Researcher: How can a 90-residue minibinder grip a helical surface where greasy side chains sit among charged ones? The target is the small subunit of exodeoxyribonuclease 7.

Target sequence: MASSKDQNCAERSSASENGTQFGDVAELTYEQARDQLIGVVQRLESGQAPLGETMALWERGEALAEHCSSWLDKAEKRIEDRLGSTVR

Starting binder: MSPATRRRVAELTRELEANKAELVRLVRQLREAKRRGASAGEIKILEIRTLITIWEIHHILKQLMDAAGDEVRDIIANAYNFAHRVYRLA

In silico complex, binder last:
């Protein structure tokens, strides 16, 4: 098992993984992460994925959701700051 | 507010109202699924779809702030509070 989180080569580092494709998730825009997560949910709902793929889809879905939630936390802070201490 | 900004605010507001309606529908579905004892998978999928709708609402609110700032403050505050109240019912 040859995994690398070294960034000596950004191209190689962005392809680096610990059994998943989670490295690319951190670089997605909100729109990209949202679209990928919708695709993951649709495939899970279909019930068509083999068991191994189903497990990978749930894991990727959780990474995508965490990324979107992190974006949301930052967006909420910016909105609250612009509206003042009490959001109405 | 310029005519172009007014048109953009109207477009964003229409999108906002559509997402608010979607949020209510999803929260109702999620509550019903929990009540009837739906599978963990079904509940998780509904939770994710609900979160996506919440994220979309916040994305629209950011665009409204960028487009028109203080002129849309009430719209932003009302929708922000609405989304939080509805999600607490989930």
């Amino acid at each position: 098992m040859a995994s690398s989180k070294d960034q000596n080569c950004a191209e190689r580092s962005s392809a680096s993984e610990n059994g998943t494709q989670f490295g690319d998730v951190a670089e997605l825009t909100y729109e990209q992460a949202r679209d990928q997560l919708i695709g993951v949910v649709q495939r899970l709902e279909s019930g068509q994925a083999p068991l191994g793929e189903t497990m990978a889809l749930w894991e990727r879905g959780e990474a995508l959701a965490e990324h979107c939630s992190s974006w949301l936390d930052k967006a909420e802070k910016r909105i609250e700051d612009r509206l003042g201490s009490t959001v109405r | 507010m310029s005519p172009a900004t007014r048109r953009r605010v109207a477009e964003l507001t229409r999108e906002l109202e559509a997402n608010k309606a979607e949020l209510v529908r999803l929260v109702r579905q999620l509550r019903e699924a929990k009540r009837r004892g739906a599978s963990a998978g079904e509940i998780k999928i509904l939770e994710i779809r609900t979160l996506i709708t919440i994220w979309e609402i916040h994305h629209i609110l950011k665009q409204l702030m960028d487009a028109a700032g203080d002129e849309v403050r009430d719209i932003i505050a009302n929708a922000y509070n609405f989304a939080h109240r509805v999600y607490r019912l989930a």

Modeller: It has to cover the nonpolar patches while leaving charges with partners or water. This binder uses its second and third helices. Every structure and binding change here is a computed prediction, not an observation.

Researcher: With the start as our baseline, is R49M, in the binder's second helix, worth pursuing?

Modeller: No, it is predicted to bind worse. Arg49 rests on the target's Val41 and forms a salt bridge with Glu45. Methionine cannot pair with that acid, which may matter, but this design has no reliably modelled pose.

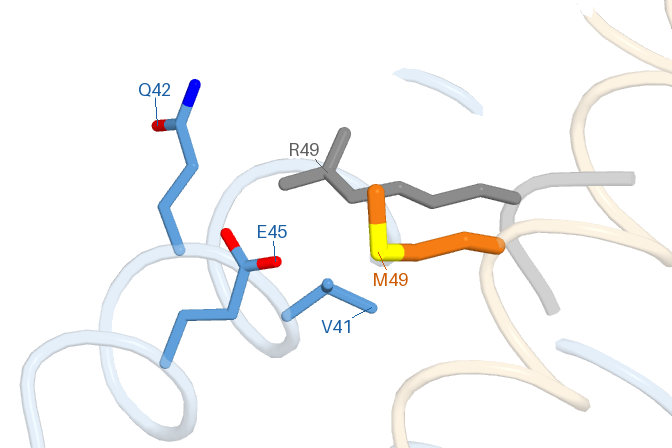
R49M, with the old side chain gray, the new one orange, and target Val41, Gln42 and Glu45 blue. Throughout, dashed lines are the polar contacts of just the one model drawn; some don't hold up in repeat predictions, and the text doesn't count them.

Researcher: Which way does affinity move with I54F, in the same helix?

Modeller: Sharply upward in the prediction, so this becomes the baseline. Ile54 only grazes the target's Leu72, whereas phenylalanine packs against it. The larger ring probably closes a nonpolar gap.

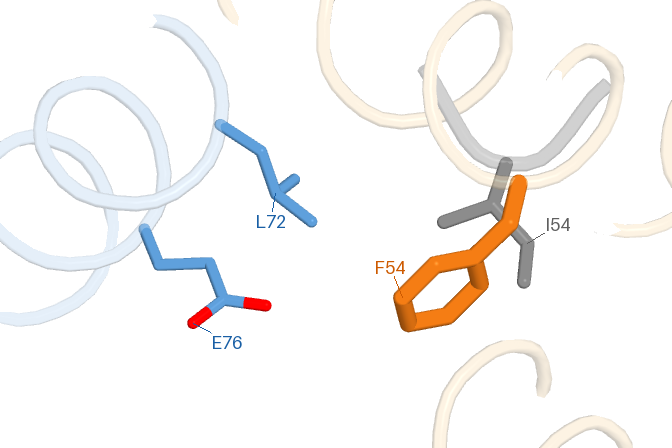
I54F beside target Leu72 and Glu76.

Researcher: Does A77K, in the third helix, undermine what the baseline does well?

Modeller: Yes, predicted binding falls steeply. Ala77 scarcely reaches the target's Leu83. Lysine lies against it, while the binder's Arg49 loses packing on target Glu45. A long, charged side chain may fit poorly beside that leucine.

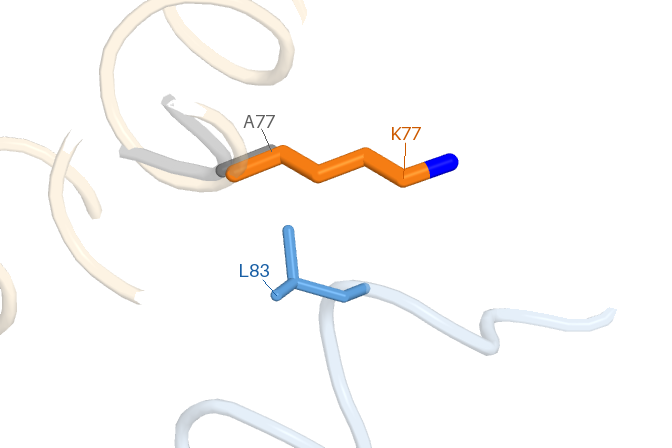
A77K beside target Leu83.

Researcher: Is I45R, in the second helix, worth pursuing?

Modeller: No, it is expected to bind far worse. Ile45 sits against the target's Leu44, Glu45 and Trp58. The arginine design cannot be placed with confidence, so I can only infer that this patch prefers a compact hydrophobic group despite its acid.

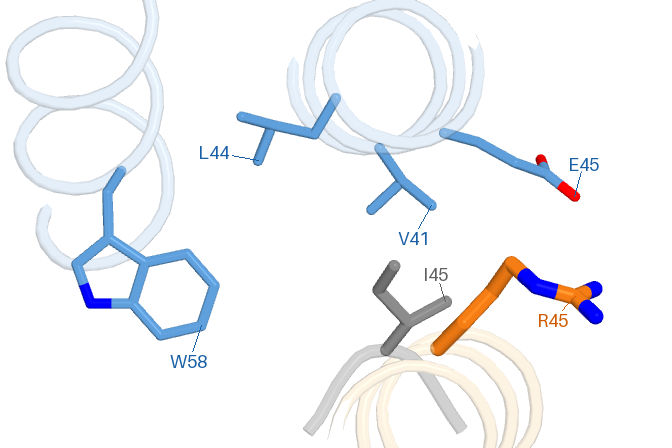
I45R among target Val41, Leu44, Glu45 and Trp58.

Researcher: Where does affinity go with K44R and R49Y together?

Modeller: Far upward, as modelled, and both swaps join the baseline. Arg44 keeps lysine's contact with target Trp58 and adds a salt bridge to target Glu62. Tyr49 still covers the target's Val41 and Glu45, trading the salt bridge for a hydrogen bond. The binder's Ile45 also gains contact with Val41. Neither swap can take sole credit.

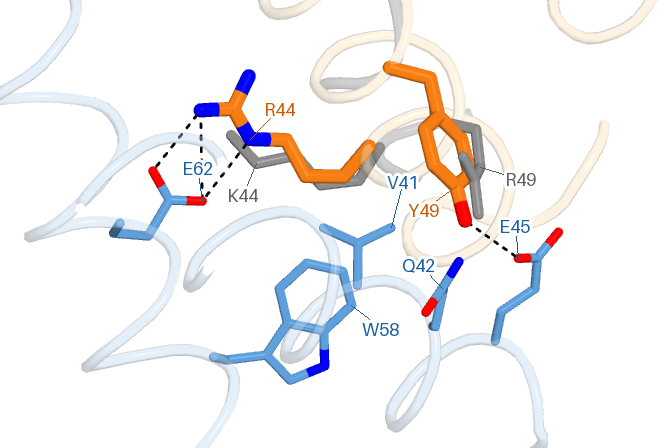
K44R and R49Y with target Val41, Gln42, Glu45, Trp58 and Glu62.

Researcher: Does Y49K undermine that baseline?

Modeller: Yes, computed binding weakens. Lysine touches the same target residues and restores a salt bridge to Glu45, but the binder's Ile45 loses target Val41. Tyrosine's broad ring and hydroxyl seem more useful here than lysine's charge.

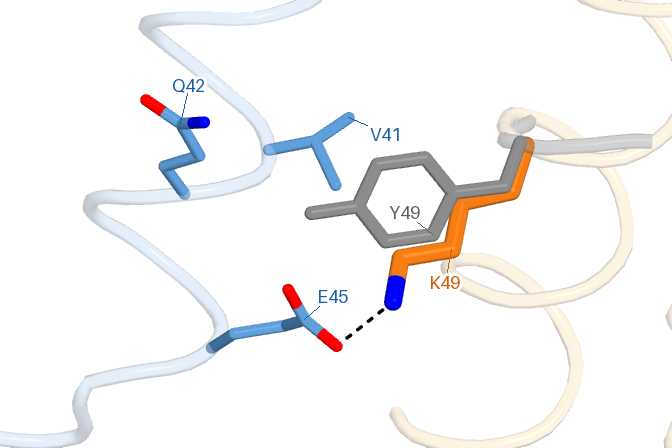
Y49K near target Val41, Gln42 and Glu45.

Researcher: Is the A77W design worth following up?

Modeller: No, its predicted binding is far worse. Alanine already meets target Leu83 in this baseline. Tryptophan does too, but second-helix packing on the target's Tyr30, Arg78 and Ile79 is reduced. Since lysine also fares badly, position 77 probably has little room.

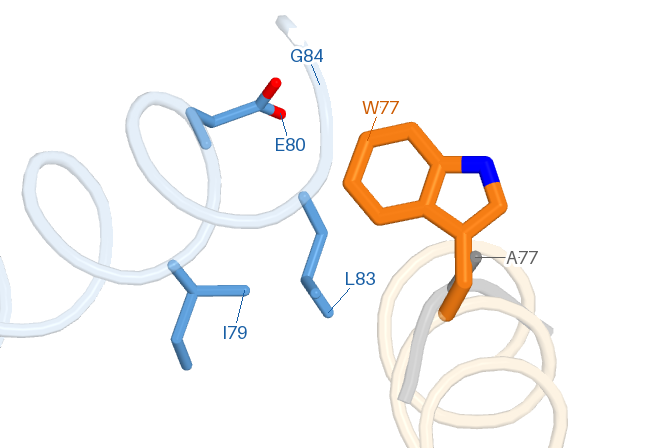
A77W with target Ile79, Glu80, Leu83 and Gly84.

Researcher: Which direction does affinity take with E56R and H59R, both in the second helix?

Modeller: Steeply downward in the prediction. Glu56 hydrogen-bonds to target Tyr30 and pairs with target Arg34, while His59 hydrogen-bonds to target Glu31. Arg56 could be repelled by Arg34, but the new pose is uncertain and the swaps cannot be separated.

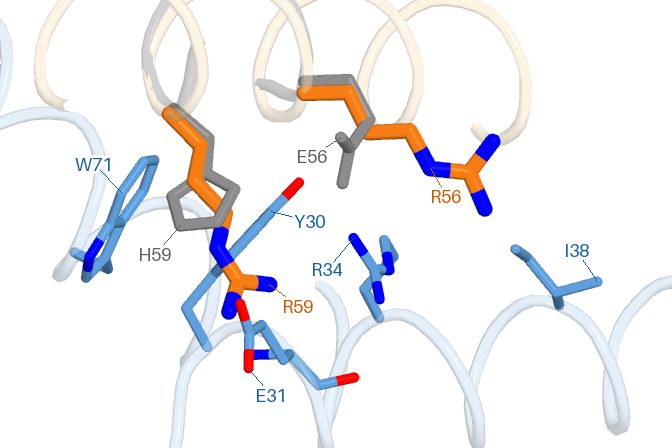
E56R and H59R laid onto the earlier design's pose, near target Tyr30, Glu31, Arg34 and Trp71.

Researcher: Does W55D combined with A77W undermine the baseline?

Modeller: Yes, modelled binding suffers badly. Trp55, midway along the second helix, spans the target's Tyr30, Leu37, Ala65, Cys68, Ser69 and Leu72. Aspartate retains Tyr30 and Leu72 and hydrogen-bonds to Ser69, while Trp77 adds contact with target Ile79. Burying an acid may be costly, but A77W alone is already very damaging.

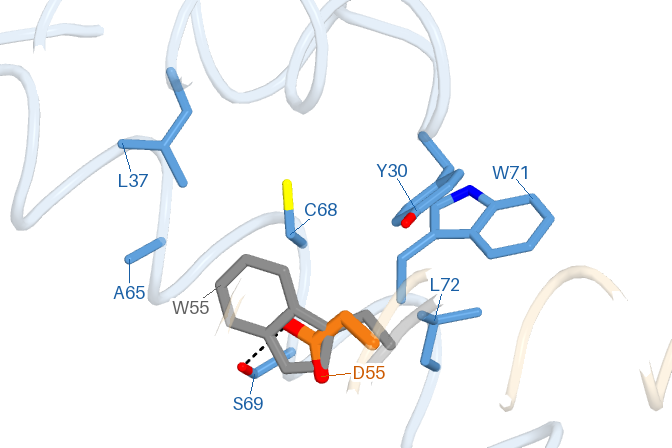
W55D among target Tyr30, Leu37, Cys68, Ser69 and Leu72.

Researcher: Is F54L worth pursuing for binding?

Modeller: No, it is predicted to bind worse. Leucine hardly reaches target Leu72, much like the original isoleucine. That supports the idea that the ring's reach matters.

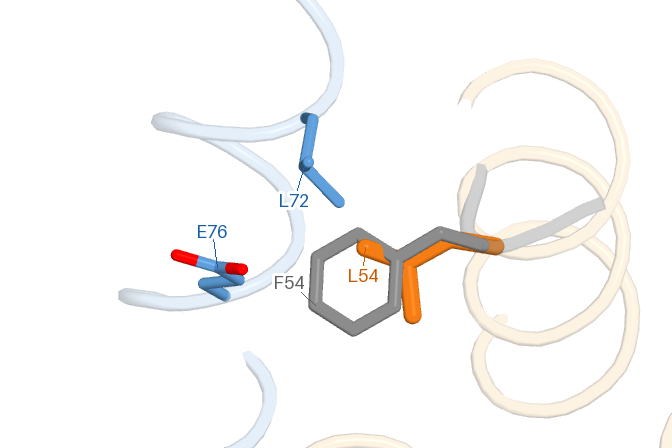
F54L beside target Leu72 and Glu76.

Researcher: Which way does R44Y move affinity?

Modeller: A long way down, as computed. Tyrosine keeps target Trp58 and adds target Leu44, but the bridge to Glu62 disappears, and the binder's Ile45 comes off Trp58. Extra ring packing apparently cannot repay those losses.

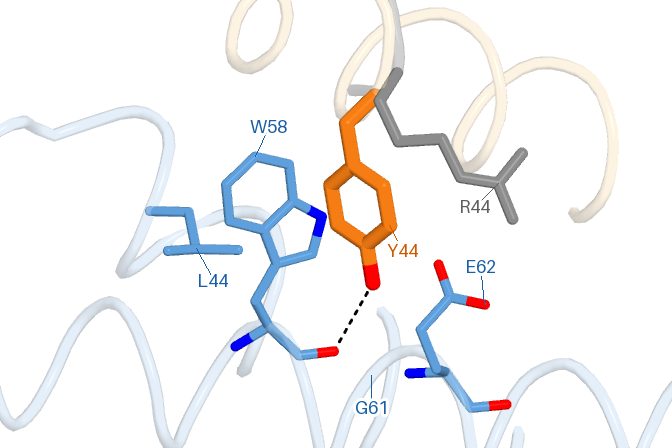
R44Y with target Leu44, Trp58, Gly61 and Glu62.

Researcher: Does M65G, late in the second helix, undermine the baseline?

Modeller: Yes, expected binding drops. Methionine lies across the target's Arg78, Ile79 and Arg82, whereas glycine offers only a backbone hydrogen bond to Arg82. The binder's Asp66 gains a salt bridge to that arginine, but lost packing and glycine's poor helix-forming tendency probably outweigh it.

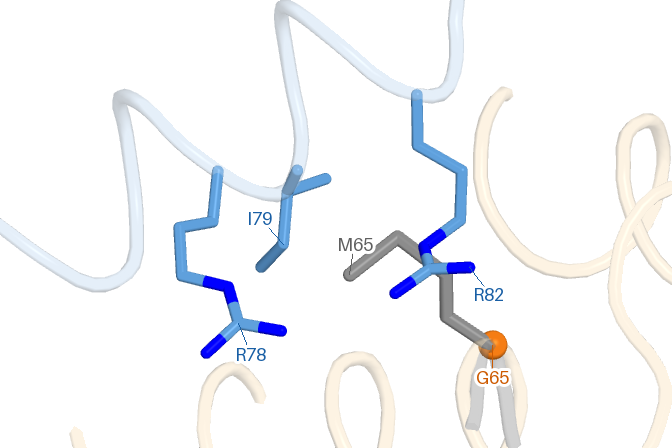
M65G near target Arg78, Ile79 and Arg82.

Researcher: Is F54L paired with K62W worth taking further?

Modeller: No, it is modelled to bind worse. Leu54 again only brushes target Leu72. The binder's Lys62, in the second helix, touches the target's Ala75, Ile79 and like-charged Arg78; tryptophan instead meets Trp71 and Arg78. F54L alone also loses ground, so all we learn is that Trp62 does not rescue it.

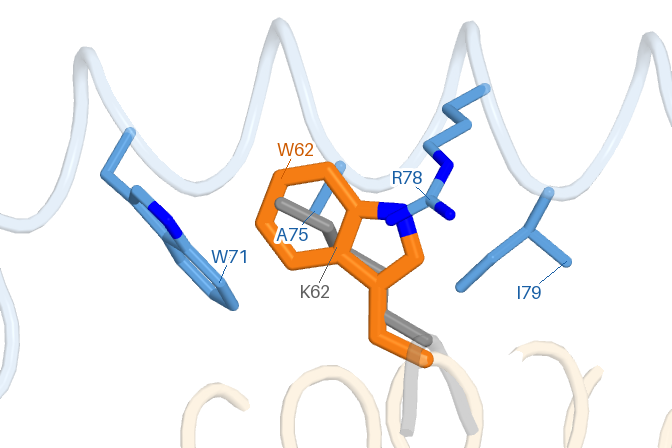
K62W among target Trp71, Ala75, Arg78 and Ile79.

Researcher: Where does affinity go with R44N and H59Q?

Modeller: Far downward in the prediction, with no dependable pose. Asparagine cannot reproduce Arg44's salt bridge to target Glu62, and glutamine may disturb His59's fit against the target's Tyr30, Glu31 and Trp71. Either or both could be responsible.

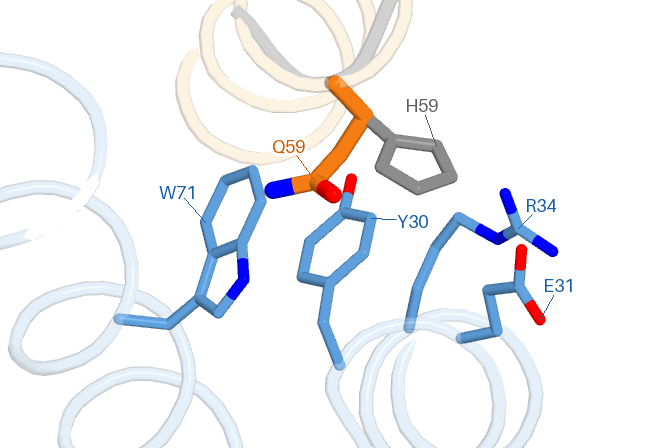
H59Q laid onto the earlier design's pose, near target Tyr30, Glu31, Arg34 and Trp71.

Researcher: Do I48L and K62L together undermine the baseline?

Modeller: No, they build on it: predicted binding improves and both are kept. In the second helix, Leu48 retains target Val41 but gives up Leu37. Leu62 keeps lysine's contacts, adds target Trp71 and removes a positive charge beside target Arg78. That plausibly helps, even as the binder's His59 loses its hydrogen bond to target Glu31, but neither swap is isolated.

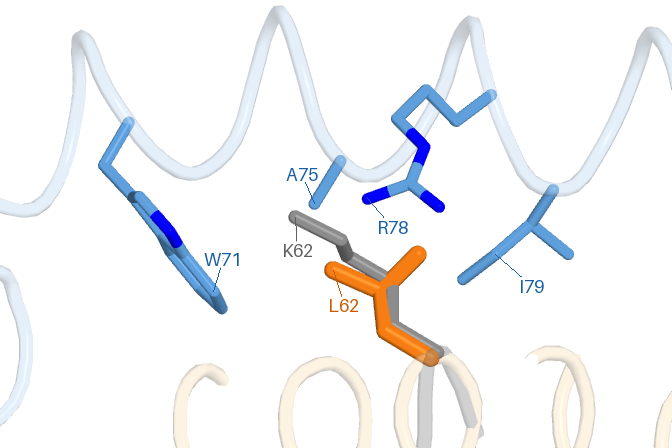
K62L among target Trp71, Ala75, Arg78 and Ile79.

Researcher: Is W55N with H59K worth pursuing?

Modeller: Not for binding; the prediction is about unchanged, so the baseline stays. Asn55 loses the target's Leu37 and Ala65, but touches Trp71 and hydrogen-bonds to the Cys68 backbone. Lys59 adds a salt bridge to target Glu31, though close to positive Arg34, and the binder's Leu51 picks up Ala65. These gains may offset the missing ring.

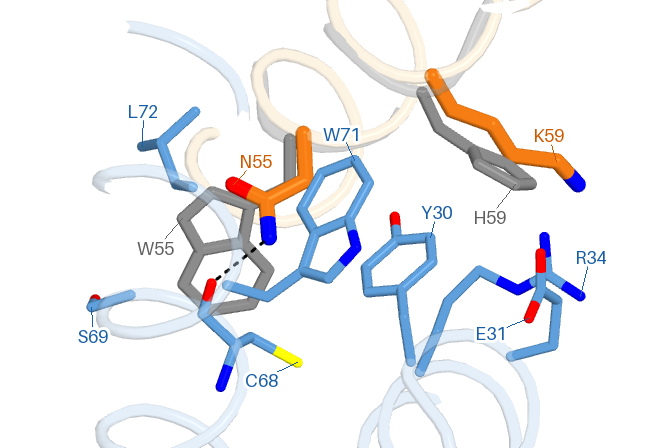
W55N and H59K with target Tyr30, Glu31, Arg34, Cys68 and Trp71.

Researcher: Which design is best overall?

Modeller: The one carrying K44R, I48L, R49Y, I54F and K62L. It is predicted to bind far better than the start, with a confidently modelled interface.

Its sequence: MSPATRRRVAELTRELEANKAELVRLVRQLREAKRRGASAGEIRILELYTLITFWEIHHILLQLMDAAGDEVRDIIANAYNFAHRVYRLA

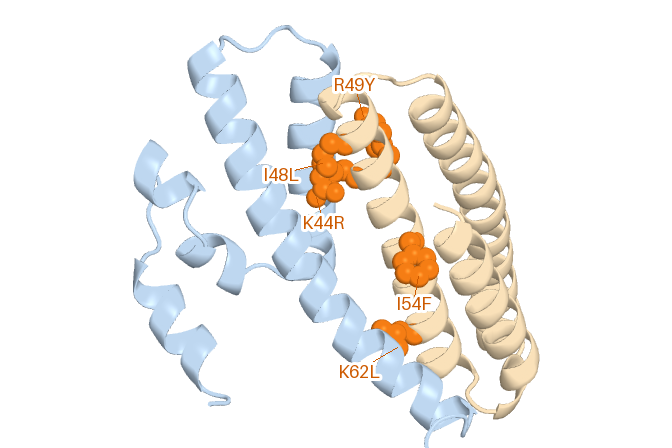
The whole final complex, with the target pale blue, the binder pale orange, and side chains that differ from the start as orange spheres.

Researcher: What does this target want from a binder?

Modeller: The predictions favor a second helix with well-fitted nonpolar side chains: Ile45 against target Leu44 and Trp58, Phe54 reaching target Leu72, and Met65 on target Ile79. Leu48 and Leu62 are favored as a pair. Polar partners accompany them, with Arg44 facing target Glu62, Tyr49 bonding to target Glu45, and Glu56 pairing with target Arg34. The binder's Trp55 covers a broad patch, although asparagine there keeps pace when accompanied by Lys59.

On the third helix, they favor a small alanine at 77, beside target Leu83. They argue against bulk at that binder position, arginine at 45, tyrosine at 44, methionine or lysine at 49, leucine or isoleucine at 54, glycine at 65, and arginines at 56 and 59 together.